Mutating a minibinder against a DUF3795 protein

The target is a DUF3795 domain-containing protein from Bacillota, and the sequence used may be just one domain. The site is a mostly helical stretch near its C-terminus, mixing nonpolar and charged side chains with a loop whose backbone can form hydrogen bonds.

Target: MTVMKEILSKCGFRCDLCPAYSENITCDEDKKAVSEGWKRLFGFEIPPEEIECVGCHNKGNHPDNGCPVRPCAVERNIENCGFCDNFECDALKTRTGFLDDYLKKRSVDISTADYERYIVPYESRERMKSIKSKNELDNNLK

Starting binder, 74 residues: QHQQQQPLYRHIVWILRRYMKDEGILEKIKRELKGLKLHQLERFLELIKERIRAEGEITDEEIKEFLEEVKKQQ

The two are predicted to dock like this:
Amino acid sequence: MTVMKEILSKCGFRCDLCPAYSENITCDEDKKAVSEGWKRLFGFEIPPEEIECVGCHNKGNHPDNGCPVRPCAVERNIENCGFCDNFECDALKTRTGFLDDYLKKRSVDISTADYERYIVPYESRERMKSIKSKNELDNNLK
Amino acid sequence: QHQQQQPLYRHIVWILRRYMKDEGILEKIKRELKGLKLHQLERFLELIKERIRAEGEITDEEIKEFLEEVKKQQ
Repeated sequence: MTVMKEILSKCGFRCDLCPAYSENITCDEDKKAVSEGWKRLFGFEIPPEEIECVGCHNKGNHPDNGCPVRPCAVERNIENCGFCDNFECDALKTRTGFLDDYLKKRSVDISTADYERYIVPYESRERMKSIKSKNELDNNLK
Repeated sequence: QHQQQQPLYRHIVWILRRYMKDEGILEKIKRELKGLKLHQLERFLELIKERIRAEGEITDEEIKEFLEEVKKQQ
């Protein structure tokens, strides 16, 4: 048994925890479950055949094809937004806060199981701030 | 540190971040939550959810009151 290492998207999502990440998909039922879970929680209309995500560091399918953060970070050739001198830009703030737009009044209806499966992977705001702070500390030690 | 309590702890903090205004108070509450038993965390989460469901909001003061209440439960 191999524990998957932490894999961060450009905006700090945990791809290793994301149920749509290709390494976490083992069968078609997994794709259907994510499609239904994302629809239930976020209102997304992404069919199961479009669910599987290759991650921000690879070319291929990314279910959120309208994301502005990935193309920006790729163009800047940075590992993630925690390495960006324009941290925290509006695009990143929107991306790390997207859960607020969908879940603000519904957060009390979310079970702990759904929170762990469909929310935790995308809780990136504090993670990105921590990464940025650590990167600034490392630069100061130089 | 109890591994079965970690999902409940994170879930509670996730809700609190949406409703609490004072970051310093939130950090203090997070430390106190780490000392709670599983049934206390479950009760705390339910109290918070019930208040938000009923009133659409919750104040930092109400959250602190619920925390003190669940701490009395053995």

All structures and binding effects here are computed, not measured. Each mutant is made from, and compared with, the best design so far, which I call the template.

The first mutant has glutamine in place of binder Arg53, which hydrogen-bonds to the backbone of target Val108. The model says this weakens the interface. Gln53 rests against Val108 and hydrogen-bonds to target Asp109, apparently a poor trade for the backbone bond.

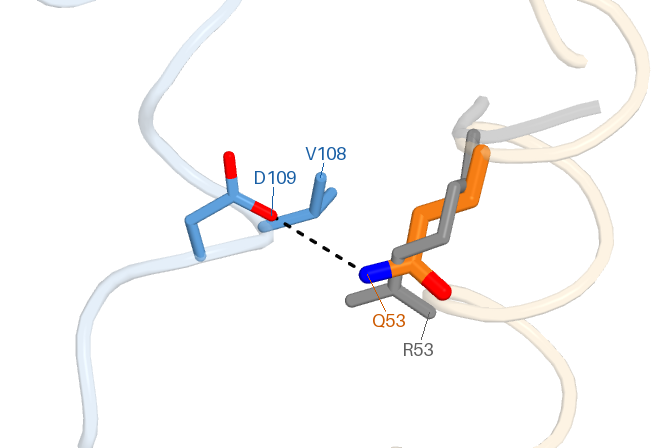
Glutamine in place of Arg53 near target Val108 and Asp109, with the old side chain gray, the new one orange and target residues blue. Dashes in these pictures mark polar contacts in a single prediction; the description keeps to bonds found in a majority of the models.

Next come isoleucine in place of Leu8, tyrosine in place of Arg17 and alanine in place of Ile52. Leu8 grazes target Thr112, Arg17 has no steady contact, and Ile52 leans on target Val108. Together they hurt predicted binding, and the model cannot place the binder reliably. Alanine may cover Val108 too thinly, but the mutations cannot be separated.

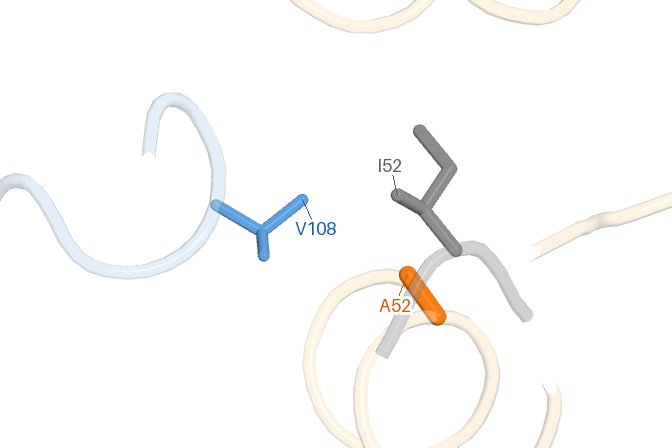
Alanine in place of Ile52, beside target Val108.

Tyrosine goes in place of Trp14, which nestles among target Leu103, Ser107, Ile110, Tyr115 and Ile119 and hydrogen-bonds to Glu123. With it introduced, predicted affinity falls and the binding geometry becomes uncertain. Perhaps tyrosine's hydroxyl sits badly in this largely nonpolar patch.

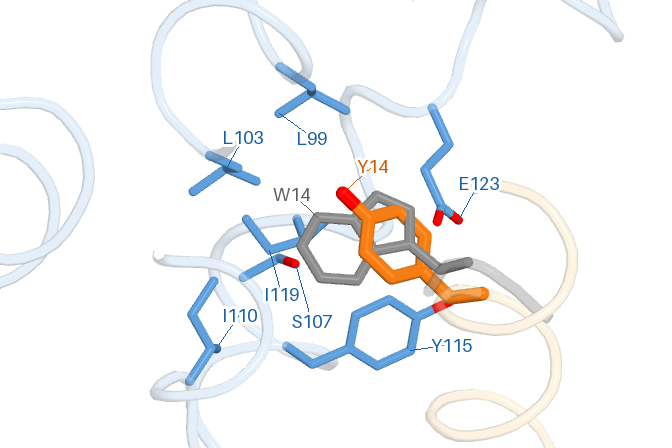
Tyrosine in place of Trp14, among target Leu103, Tyr115, Ile119 and Glu123.

On the binder's third helix, glutamine goes in place of Leu45, tyrosine in place of Lys49 and valine in place of Ile52. Leu45 brushes target Thr112, the other two touch Val108, and Lys49 also hydrogen-bonds to the Ile110 backbone. This set is expected to lower affinity. No dependable pose emerges, though disturbed packing around Val108 is a plausible cause.

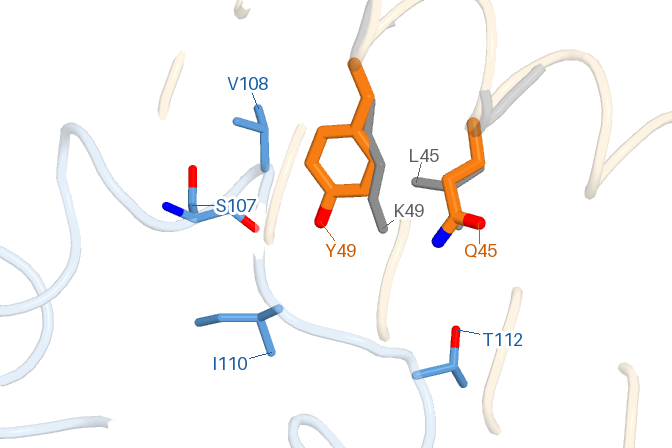
Tyrosine in place of Lys49 and glutamine in place of Leu45, overlaid on the earlier pose near target Val108, Ile110 and Thr112.

Then comes lysine alone in place of Ile52, a neighbor of target Val108. Predicted affinity worsens, with no trustworthy placement. A flexible, charged side chain is probably a poorer partner for valine's methyl groups than isoleucine is.

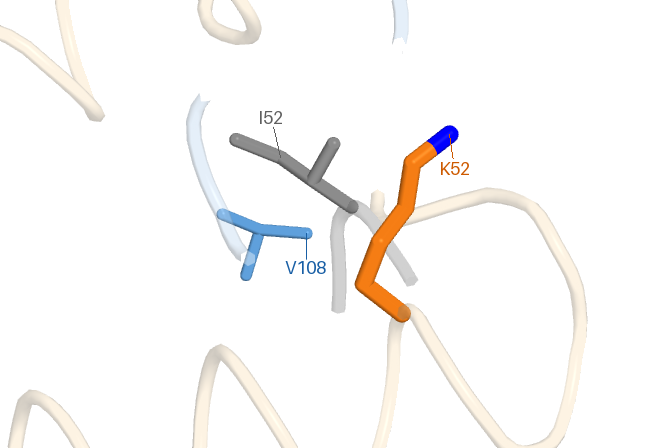
Lysine in place of Ile52, next to target Val108.

Another mutant combines valine in place of His11, tryptophan in place of Tyr19 and glutamate in place of Arg53. The originals hydrogen-bond to the target backbone at Ile110, Lys104 and Val108 respectively, and His11 also bonds to Thr112 and touches Tyr115. According to the prediction, this binder holds the target less well. Its pose is unresolved, but valine and glutamate side chains cannot donate hydrogen bonds, which may contribute.

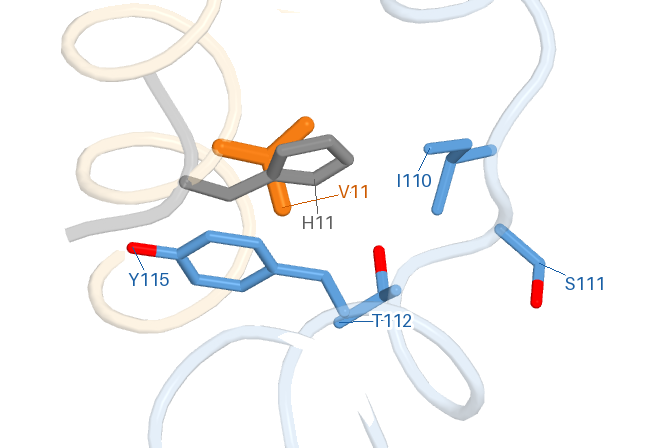
Valine in place of His11, near target Ile110, Ser111, Thr112 and Tyr115.

Now valine goes in place of Pro7, which sits against target Glu116 from the binder's first helix. The model says this strengthens the interface, so it becomes the template. Val7 keeps the contact, while binder Arg10 loses its salt bridge to Glu116. The contacts don't explain the gain; restoring the backbone NH that proline lacks may suit the helix.

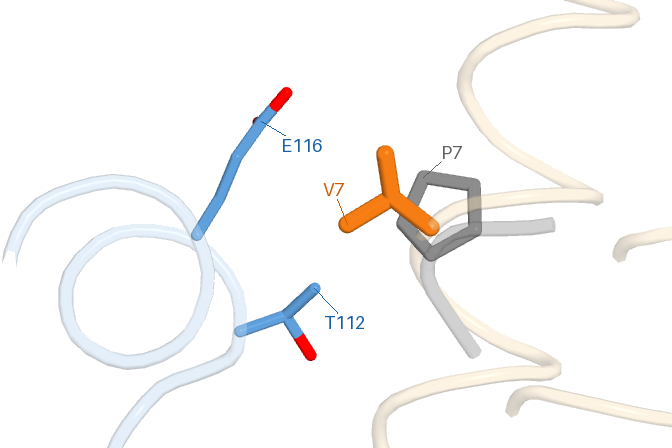
Valine in place of Pro7, near target Thr112 and Glu116.

On that template, tryptophan goes in place of Val7, asparagine in place of His11 and glutamine in place of Arg18. Val7 touches target Glu116, His11 bonds to Ile110 and Thr112, and Arg18 here only skims Asp100, Leu103, Lys104 and Ser107. The combination badly hurts predicted binding and leaves the pose in doubt. Added bulk, altered hydrogen bonding or lost charge could each be responsible.

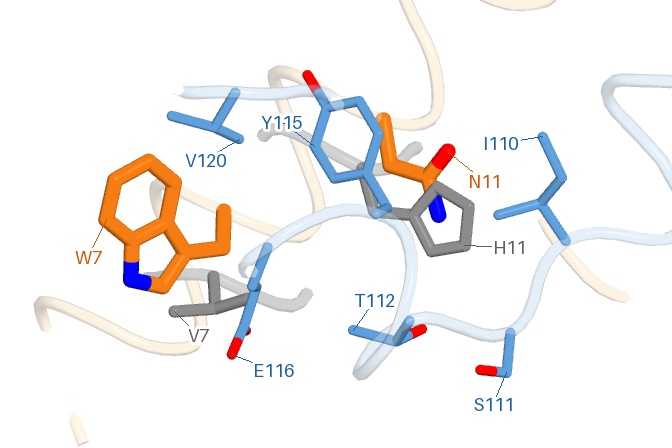
Asparagine in place of His11 and tryptophan in place of Val7, near target Ile110, Thr112, Tyr115 and Glu116.

Glutamate goes in place of Tyr19, which by now only grazes target Ser107 and Val108. With it introduced, predicted affinity rises, and the mutation is carried forward. Glu19 itself just brushes Ser107, but binder Ile15 gains contact with that serine, while Lys49 loses its backbone bond to Ile110. Removing the ring may let the helix settle closer.

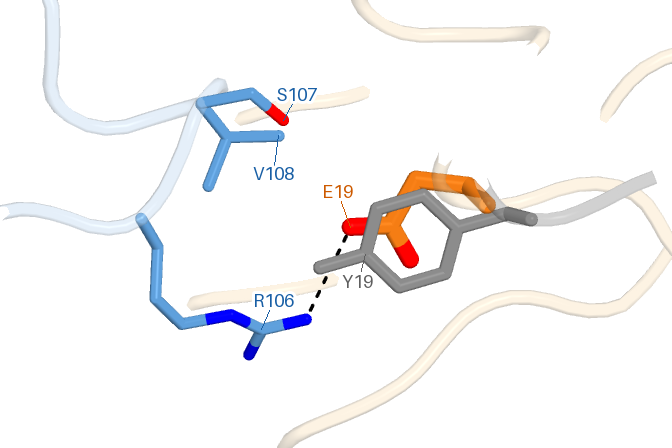
Glutamate in place of Tyr19, near target Arg106, Ser107 and Val108.

Next are arginine in place of Val7, the residue against target Glu116, and asparagine in place of both Ile25 and Glu55, which have no steady target contacts. The trio is expected to lower affinity sharply. Arg7 still touches Glu116, binder Arg10 regains its salt bridge there, and Arg18 engages target Leu103, though Ile15 leaves Ser107. These contacts don't account for the drop; the asparagines might destabilize the binder's helices.

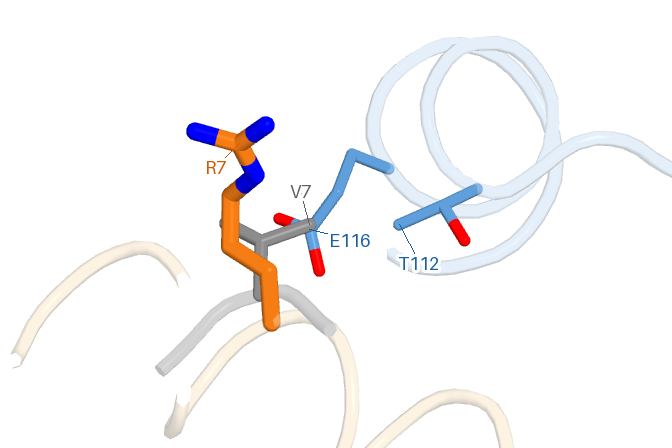
Arginine in place of Val7, near target Thr112 and Glu116.

Isoleucine goes in place of Arg10, which lies against target Tyr115 and Val120 and has a backbone hydrogen bond with Tyr115. Predicted affinity worsens greatly, and the model finds no convincing arrangement. A short, branched side chain probably lacks the reach and charge that suit this acidic edge of the site.

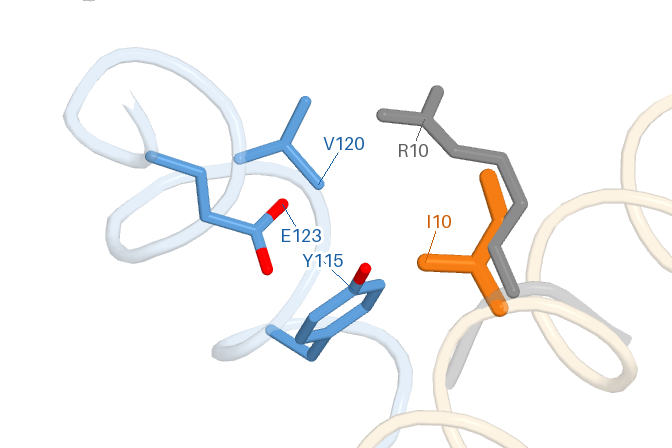
Isoleucine in place of Arg10, overlaid on the earlier pose near target Tyr115, Val120 and Glu123.

Methionine goes in place of Leu36, a binder loop residue with no steady target contact. According to the prediction, the binder holds on about as well as before, and the template stays. Met36 makes no steady contact either, as fits a conservative swap away from the interface.

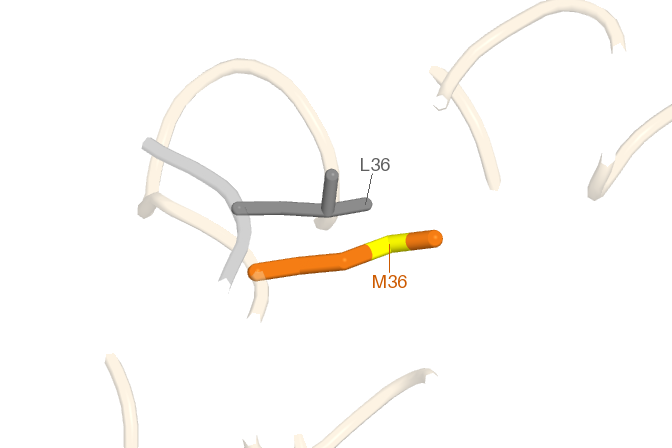
Methionine in place of Leu36, with no target residue close enough to draw.

Then come leucine in place of Trp14, tyrosine in place of Glu19 and methionine in place of Lys49. Trp14 covers the target patch around Leu103 and Tyr115, Glu19 brushes Ser107, and Lys49 touches Val108. The model says the interface weakens greatly, and it cannot settle on a pose. Leucine may underfill the patch, but this mutant also undoes the earlier gain at position 19.

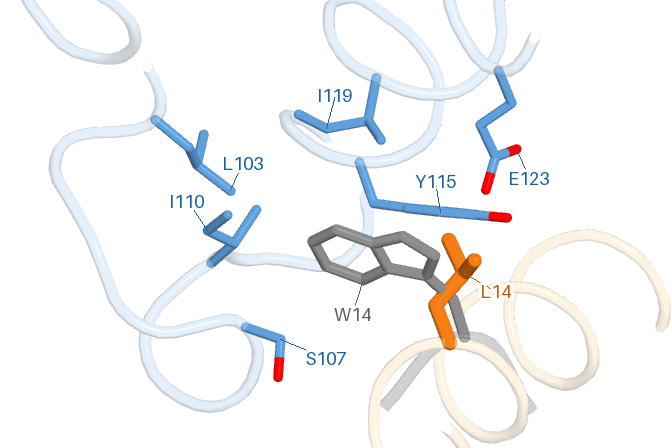
Leucine in place of Trp14, overlaid on the earlier pose among target Leu103, Ile110, Tyr115 and Ile119.

Glutamine is tried alone in place of Arg18, which in this template forms a salt bridge with target Asp100. It hurts predicted binding severely. Gln18 makes only glancing contact with target Leu103, Lys104 and Ser107, although binder Lys49 recovers its bond to Ile110. Glutamine seems to give up the charge pairing without supplying anything in return.

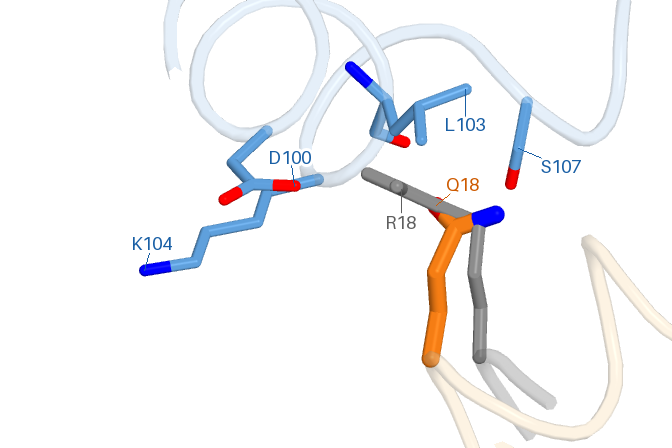
Glutamine in place of Arg18, near target Asp100, Leu103, Lys104 and Ser107.

Another mutant has phenylalanine in place of Trp14, leucine in place of Arg18 and serine in place of Thr59. Trp14 occupies the nonpolar patch, Arg18 pairs with target Asp100, and Thr59, in a loop, has no steady contact. With these introduced, predicted affinity rises, making this the template. Phe14 fits against target Leu99, Leu103, Tyr115 and Ile119, Leu18 meets Asp100, Leu103 and Lys104, and Ser59 stays clear. Binder His11 adds packing with Ile110, Glu19 hydrogen-bonds to Ser107, and Lys49 bonds to the Ile110 backbone again. Nonpolar packing may compensate for the lost salt bridge, though no single mutation can be credited.

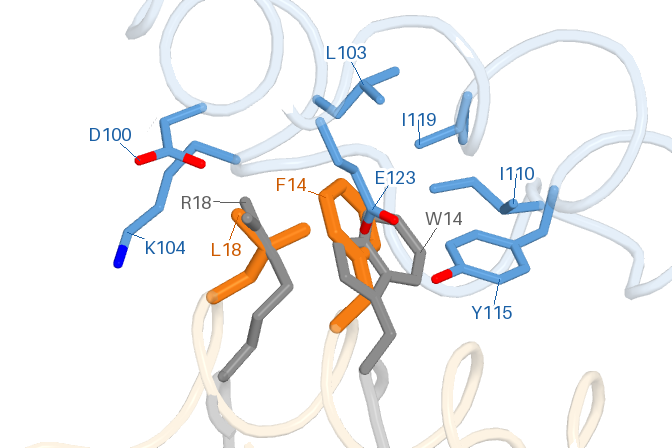
Phenylalanine in place of Trp14 and leucine in place of Arg18, near target Asp100, Leu103, Lys104, Tyr115 and Ile119.

Leucine goes in place of Gln73, near the binder's C-terminus and without steady target contact. This is expected to lower affinity, so it is dropped. Leu73 makes no steady contact either, and the interface offers no explanation.

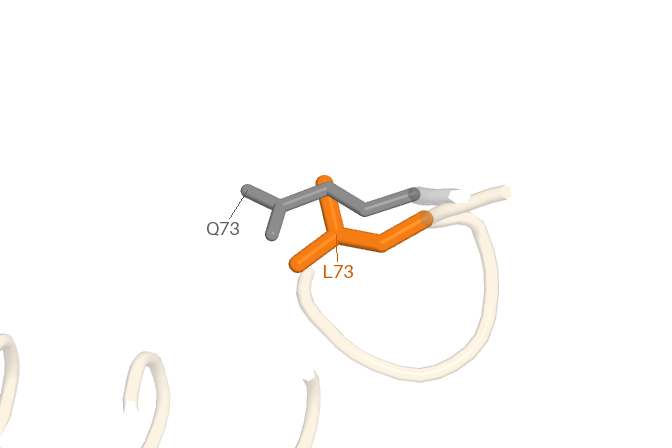
Leucine in place of Gln73, with no target residue near enough to show.

The best design overall carries Val7, Phe14, Leu18, Glu19 and Ser59. It is predicted to bind far better than the starting binder, with a confidently modelled interface.

Final binder: QHQQQQVLYRHIVFILRLEMKDEGILEKIKRELKGLKLHQLERFLELIKERIRAEGEISDEEIKEFLEEVKKQQ

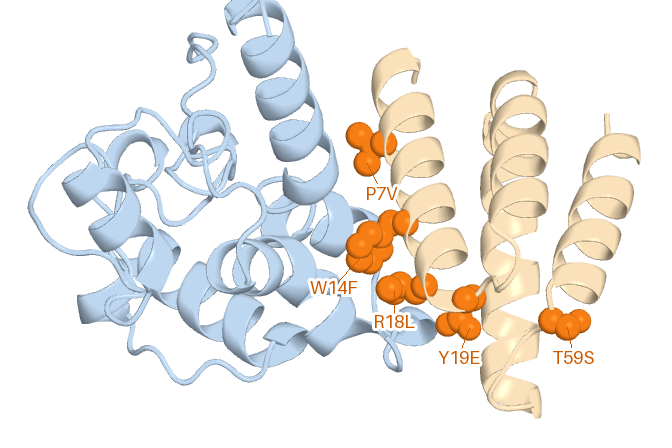
The whole final complex, with the target pale blue, the binder pale orange and side chains that differ from the start as orange spheres.

For this target, the predictions favor a first helix with an aromatic ring lacking a hydroxyl at binder position 14, facing target Leu103, Tyr115 and Ile119. Beside it, position 18 does best with leucine, tested only alongside Phe14 and Ser59, or with arginine reaching Asp100. In the final model, binder Arg17 supplies that salt bridge.

The models also favor Arg10 against target Tyr115 and Val120, where it ends up paired with Glu123, and His11 bonding to Ile110 and Thr112, although histidine was never replaced alone. Valine suits position 7, and Ile15 and Glu19 meet target Ser107. On the third helix, Lys49, Ile52 and Arg53 gather around target Val108, with the lysine also bonding to the Ile110 backbone.

The predictions argue against isoleucine at binder position 10, tyrosine at 14, glutamine at 18 or 53, and lysine at 52. Even positions away from the target deserve caution, as leucine at 73 suggests.